Tuning a nanobody against a Campylobacterales beta-lactamase

The target, a beta-lactamase or one domain of it: MKKVLTLLLLTASVLLAESHSTTTSALKILKETQSTATYEAFYALAQSGDLDAQALLGEMYLDGIGVSEDYAKAFKWLSNAAKKGDPQAEYLLGHMYENGLYVSADVAKAVEWYTKAAQGGDIMAQYSLALIYKEGKGNVAKDMQKAFKWLKMVERDKDTLIKTAMK

The starting binder, a nanobody numbered sequentially along its chain: EVQLVESGGGLVQPGGSLRLSCAASGRTISTYAVGWFRQAPGQEREFVALIIGREVLTDYSDSAKGRFTISRDNAKNTVYLQMNSLKPEDTGVYFCAAITVSGDREVYWGQGTQVTVSS

The two are predicted to dock like this:
Amino acid sequence: MKKVLTLLLLTASVLLAESHSTTTSALKILKETQSTATYEAFYALAQSGDLDAQALLGEMYLDGIGVSEDYAKAFKWLSNAAKKGDPQAEYLLGHMYENGLYVSADVAKAVEWYTKAAQGGDIMAQYSLALIYKEGKGNVAKDMQKAFKWLKMVERDKDTLIKTAMK
Amino acid sequence: EVQLVESGGGLVQPGGSLRLSCAASGRTISTYAVGWFRQAPGQEREFVALIIGREVLTDYSDSAKGRFTISRDNAKNTVYLQMNSLKPEDTGVYFCAAITVSGDREVYWGQGTQVTVSS
């Protein structure tokens, strides 16, 4: 009863939010309440094997959104989803290897994971690869041909995103 | 999946500033490209600013460059648009949109927040 009523009030508040000129307090309540309910729902989905939920839960631990930041838990969830081909998890796992989050930094391994995500159309992974190849980083040498290739894909797909939203 | 709520609009004098917020729920905002778009009465919706990913890949319309700054706070699951040096032609309803960055391009819109620049 209370949880169902709270959820209904939360959804009604979201629908009405733009009718009020001062929404700062309402947004704060929505963020706090939504994070709690959303964590429990995403955790259940992730436990059931939903790859999108596993990737999202991993990102929540990576960035401390709705939960305290925890790189070990982020790595666990992201590794599981990335090994099963989830593009978001592939990108985020690459990010962890590039920056040595929980694991020792290994830019060559980051490039392996980023390349999988980028070939699947992930613009964030394409951009990360372009930056890595433009300057060289860690155990990955500079390669301007690859950097230019990935930059062209970034620009093409960025323009497509904007045009899609405007239709 | 993702739900967006805009806030921070209002009435402001020319030369003034506003900060718009786009609070996300349901999904982590950093998994999307997030854009600000605006629509004046009788006009088509137009692009204002875009932010993609963790590395802060940004883009701006010509009218926004130098005056507006898009940013993201992952801990608050929120994207901001800082609007400085506002002009009457900036008047309109400002929408945020979350756009999937891989696979099928799906767009999730907020309901918009009114910005009015008037002396």

The site is mostly helical. The binder's CDR1 lies near the target's acidic E59, and CDR2 reaches D63, Y91, H95 and Y127. CDR3 and several framework residues cover a largely nonpolar stretch of the target from L161 to M166.

All structures and effects on binding here are a prediction model's estimates, not measurements. Each variant mutates the binder and is compared with the reference, the best design so far.

The first variant combines I52->L and G53->P in CDR2. I52 rests against target I123 and K158, while G53 grazes M124. The predicted grip loosens. Both new residues touch M124, but the binder shifts and its E55 leaves target Y127. Proline may restrict a backbone that needs glycine's freedom, though either mutation could be responsible.

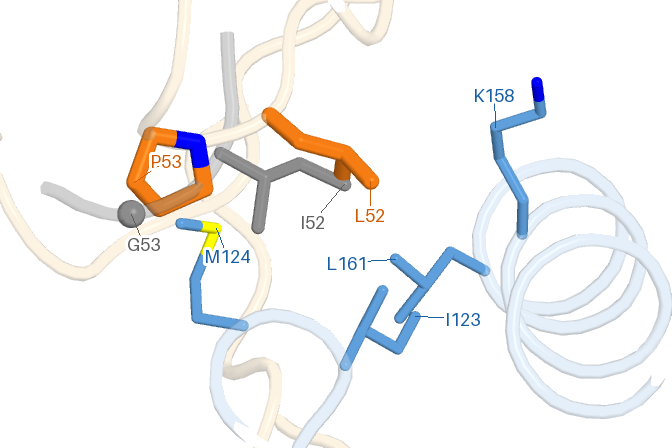
I52->L and G53->P near target I123, M124 and K158, with old side chains gray, new ones orange and target residues blue. The close-ups each come from a single predicted structure, whose polar contacts are dashed; some don't hold up in repeat predictions, and the text doesn't count them.

Next come A33->L and R54->K. A33 just brushes target L161, while R54 forms a salt bridge with D63 and lies against Y91 and H95. Modelled with the target, this seems a far weaker binder. No reliable pose emerges. Leucine may crowd a tight space, or lysine may poorly replace arginine's flat tip against the rings.

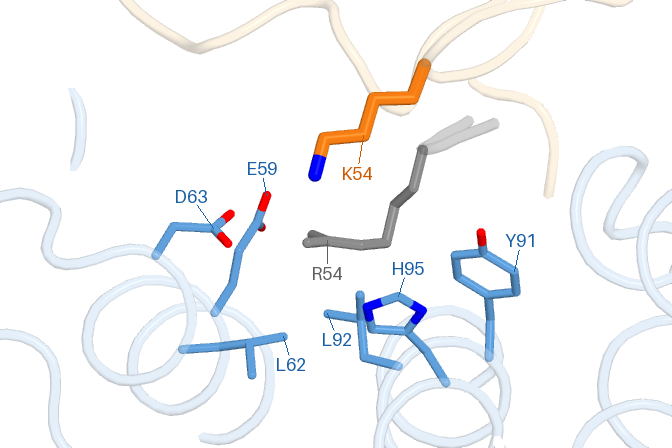
R54->K with target D63, Y91 and H95.

S30->H and E55->Y replace a hydrogen bond donor to target E59 and a residue lying on Y127. The predicted verdict is an equivalent binder. In a shifted pose, H30 bonds to target D63, and Y55 bonds to E98 while touching Y127 and S128. Extra contacts need not bring a gain.

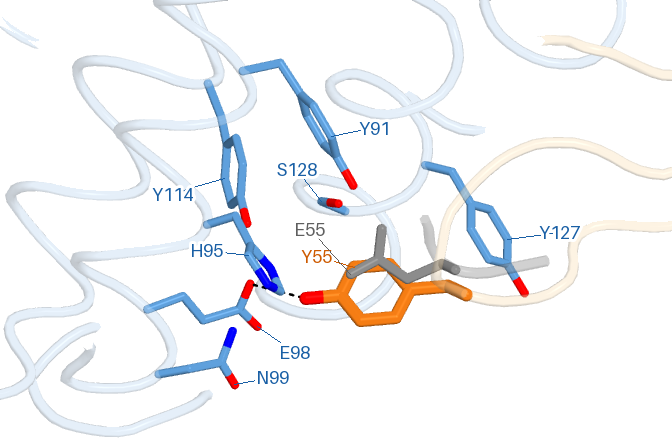
E55->Y with target E98, Y127 and S128.

Another variant pairs T31->N with R105->D. T31 touches target E59 and Q88, and R105 lies along L161 and T164. Computed binding falls sharply, and the model cannot place the binder with confidence. A short, charged aspartate probably suits the nonpolar patch badly, especially with target D157 nearby, but N31 may share the blame.

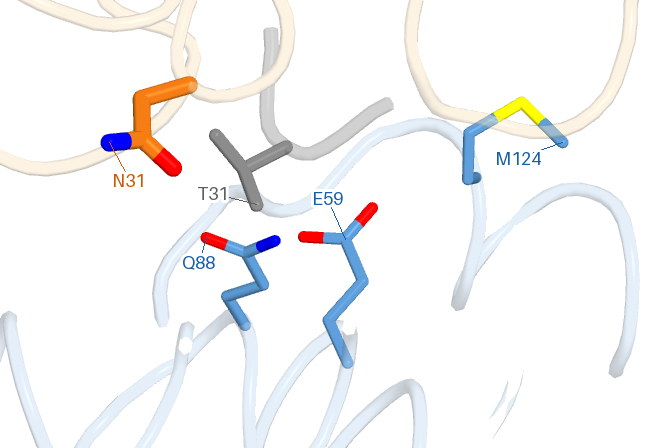
T31->N with target E59, Q88 and M124.

G26->S and T28->S alter CDR1, where G26 skims target L56 and nearby residues and T28 sits against E59. The predicted grip stays about as it was. S26 remains peripheral, and S28 hydrogen-bonds to target E59 and D63. Such bonds may do little more than replace those made with water.

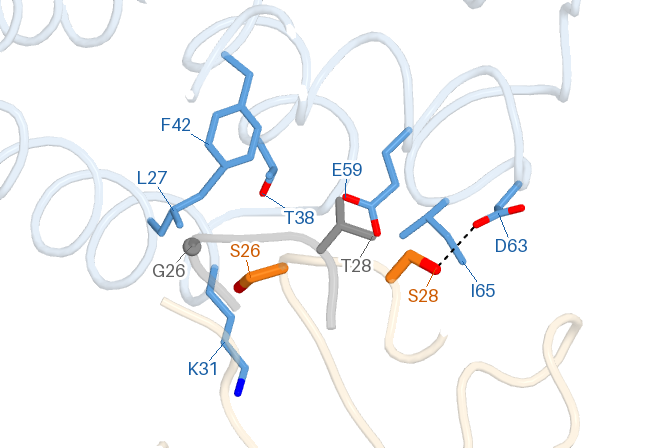
T28->S and G26->S with target K31, E59 and D63.

R27->A and L50->V shorten two side chains, the first resting on target L56 and the second on K158 and I162. The modelled complex seems weaker. Both replacements hardly reach the target, the pose moves, and binder R54 loses target Y91. Binder D59 also approaches the like-charged target E155. Lost packing is a plausible cause.

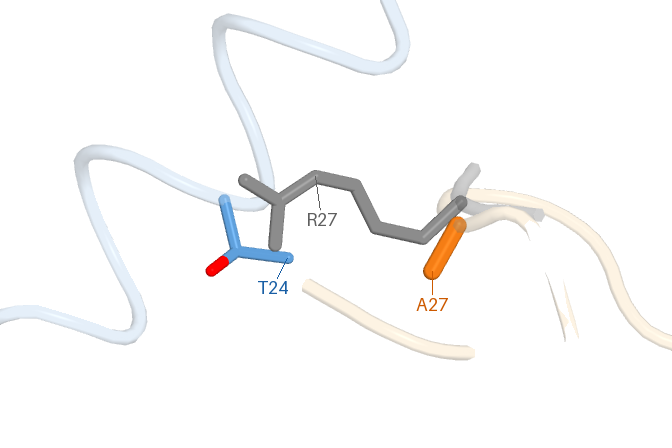
R27->A near target T24, with the old binder superimposed on the new pose.

V101->G and R105->Y are both in CDR3. V101 lightly touches target G121 to M124, and R105 covers L161 and T164. The prediction is a roughly equivalent binder. Y105 keeps those partners and adds T160, while G101 makes no lasting contact. A useful ring may be offset by the loss of valine, but the pair cannot establish that.

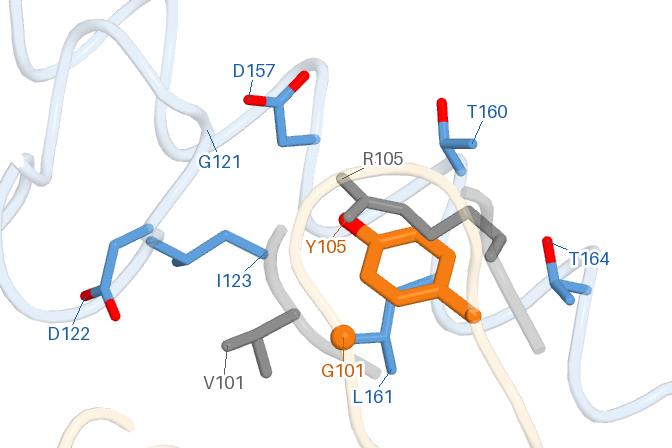
R105->Y and V101->G with target I123, T160, L161 and T164.

A33->K and S102->Q enlarge a residue at the edge of target L161 and one touching D122. Predicted binding decreases. K33 reaches L161, but the binder shifts: Q102 leaves D122, and R27, R54 and R105 each lose a target partner. Both enlargements of position 33 have accompanied losses, which suggests limited room there.

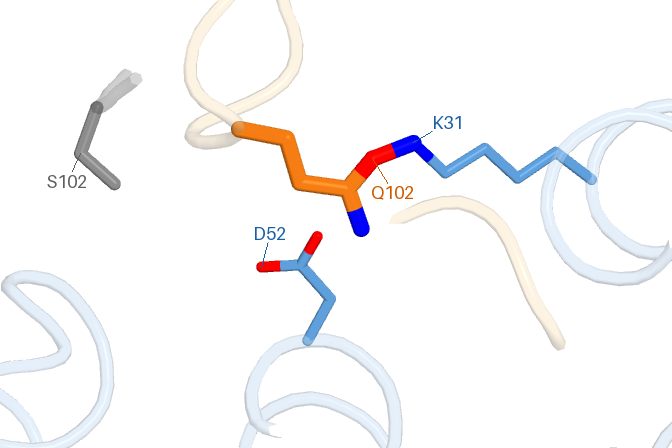
S102->Q near target K31 and D52, with the old binder superimposed on the new pose.

S30->T and R105->F change the residue bonded to target E59 and the one lying over L161 and T164. The predicted grip tightens, and this variant becomes the reference. The pose adjusts, with F105 spanning target I123, T160, L161 and T164, and binder A33 and L50 closing onto L161. T30 gives up the hydrogen bond. The ring's fit to a nonpolar surface is the likelier benefit, although it is not tested alone.

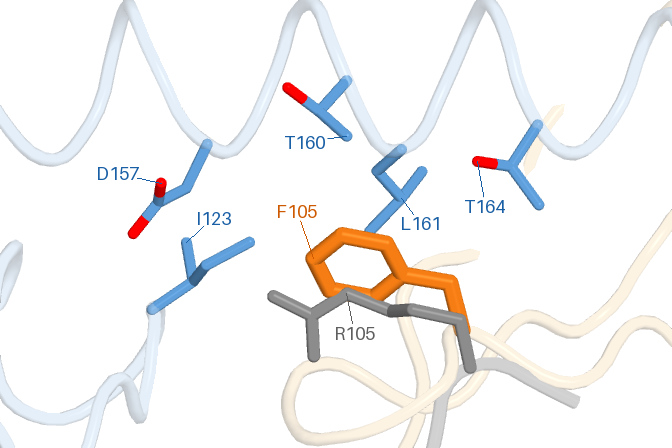
R105->F with target I123, T160, L161 and T164, the old binder superimposed on the new pose.

On this background come T28->A and D104->P. T28 now hydrogen-bonds to target D63, and D104 only skims T164. The variant appears stronger in the model, and both mutations are kept. A28 rests on target E59, while P104 has no stable partner. The contacts do not explain the gain, though proline might steady CDR3 beside F105.

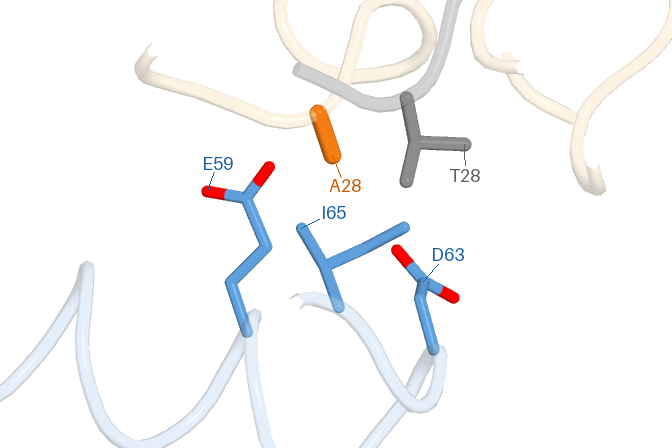
T28->A with target E59, D63 and I65.

V101->T and V107->I follow. In the current reference, V101 makes a backbone-to-backbone hydrogen bond with target I123 and touches M124, while V107 contacts A165. The computed verdict is an improved binder, which becomes the reference. T101 keeps valine's contacts and adds a hydrogen bond to target D122, and I107 covers both T164 and A165. Framework R45 and F47 also gain contacts, with target A165 and M166 respectively. These small changes probably refine an existing fit.

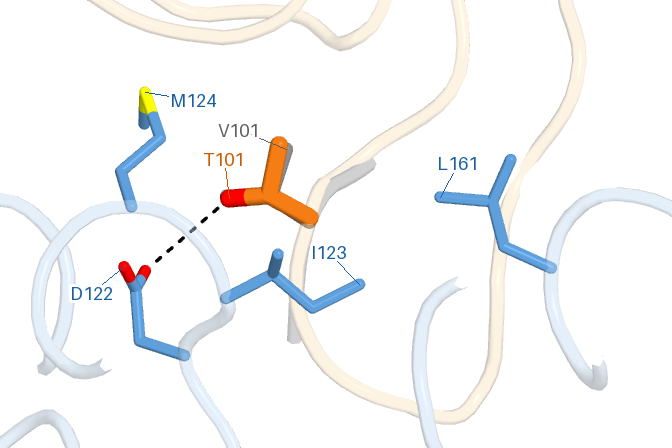
V101->T with target D122, I123 and M124.

I52->M and R54->Y return to CDR2, where I52 touches target I123 and K158, and R54 pairs with D63 beside Y91 and H95. Predicted binding hardly changes, so neither is kept. M52 trades K158 for M124. Y54 hydrogen-bonds to D63 and lies against both rings, apparently doing arginine's job without its charge.

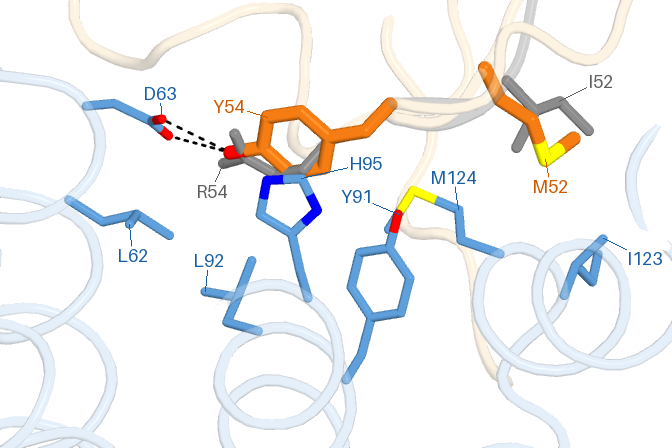
R54->Y and I52->M with target D63, Y91, H95, I123 and M124.

I52->M is then paired with E55->D. I52 has the same partners as before, and E55 lies on target Y127 and L131, near the like-charged E98. The modelled grip tightens, and both mutations are carried forward. M52 again reaches M124, while D55 keeps its packing and adds a hydrogen bond to S128, still close to E98. Binder R54 gains a backbone hydrogen bond to target Y91. The shorter acid may be better placed, though methionine could contribute.

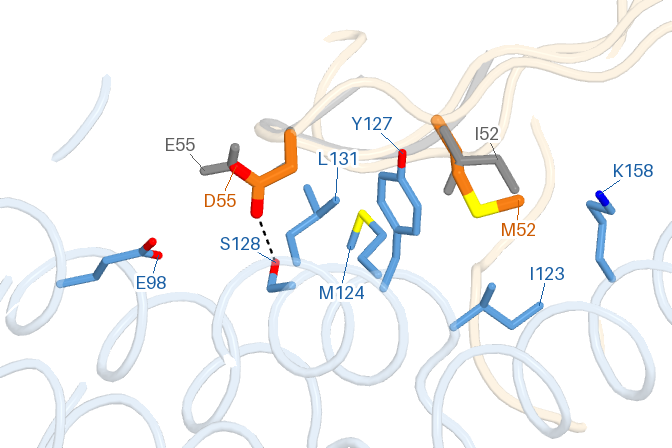
E55->D and I52->M with target E98, M124, Y127, S128 and L131.

R54->Y is next combined with E106->L. R54 engages target D63, Y91, L92 and H95, whereas E106 has no regular contact. The variant seems no different in the model and is set aside. Y54 again bonds to D63 and Y91, and L106 stays off the target, which probably explains its lack of effect.

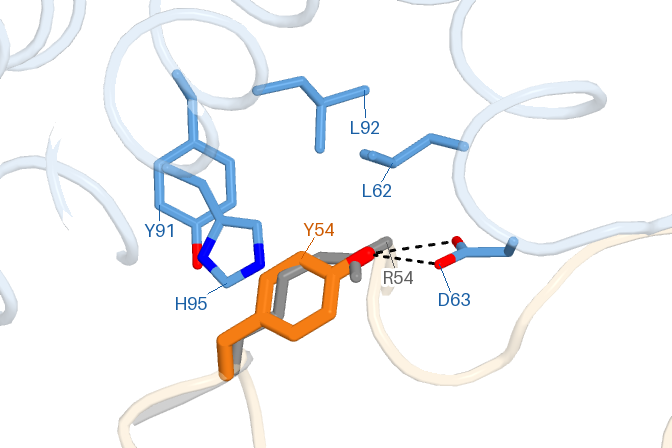
R54->Y with target D63, Y91, L92 and H95.

R27->W accompanies R54->Y in another variant. R54 is as just described, and R27 now touches target L56, forms a salt bridge with E59 and hydrogen-bonds to Q88. The predicted verdict is a comparable binder, so the reference stands. Y54 behaves as before, W27 merely grazes target I65, and binder A28 settles against I65. Despite its many contacts, R27 appears replaceable here.

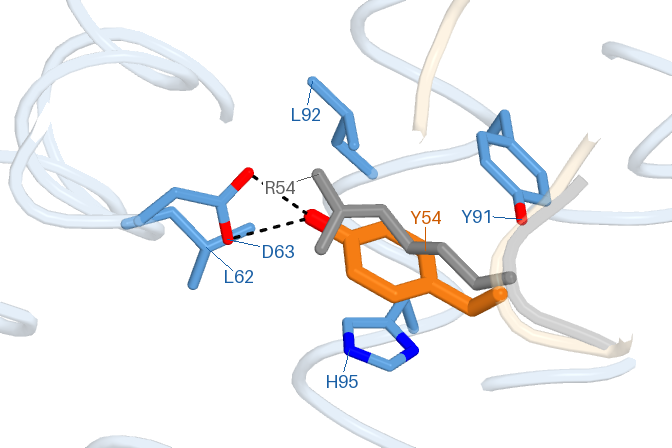
R54->Y with target L62, D63, Y91 and H95.

L57->R and F105->L change a residue lying on target Y127 and the ring covering I123, T160, L161 and T164. Computed binding drops steeply. R57 still touches Y127, but L105 retains only T164. Binder A33 and L50 lose target L161, and D55 loses Y127. Leucine is probably too small to organize this patch, though the new charge at 57 may also hurt.

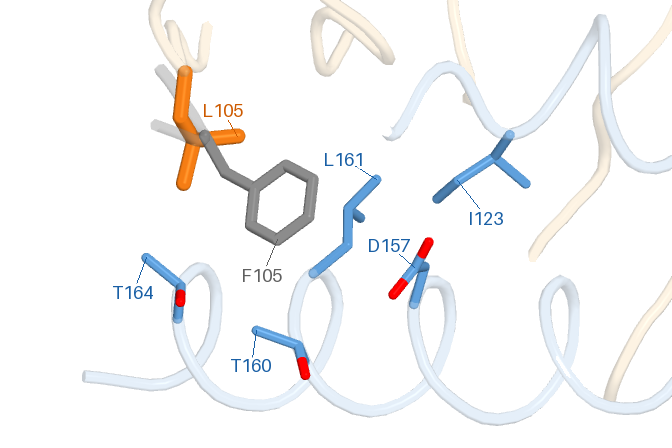
F105->L with target I123, T160, L161 and T164.

The best design overall carries T28->A, S30->T, I52->M, E55->D, V101->T, D104->P, R105->F and V107->I. It is predicted to bind far better than the start, with a confidently modelled interface.

Its sequence: EVQLVESGGGLVQPGGSLRLSCAASGRAITTYAVGWFRQAPGQEREFVALIMGRDVLTDYSDSAKGRFTISRDNAKNTVYLQMNSLKPEDTGVYFCAAITTSGPFEIYWGQGTQVTVSS

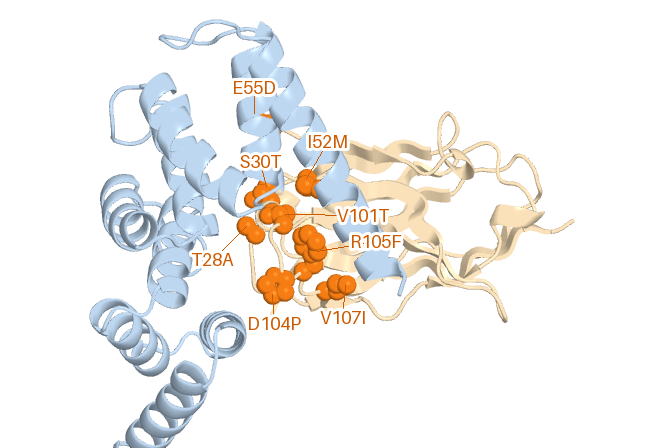
The whole final complex, with the target pale blue, the binder pale orange and the changed side chains as orange spheres.

The predictions favor close nonpolar coverage of target I123, M124 and L161 to M166. Phenylalanine at binder position 105 appears central, supported by a small A33, by L50, M52, I99 and I107, and by framework F37, F47 and W109.

Around that core, the favored designs have short polar side chains: T101 beside target D122, with its backbone bonded to I123, and D55 beside S128. L57 lies on target Y127, and binder D59 pairs with target K158. Position 54 takes arginine or tyrosine, each able to bond to target D63 while lying against its aromatic neighbors. Extra hydrogen bonds from CDR1 bring little predicted benefit.

The predictions argue against aspartate or leucine at binder position 105, larger residues at 33, proline at 53, lysine at 54, arginine at 57, and trimming 27 and 50. Because every mutation is tested with a partner, each of these warnings remains an inference.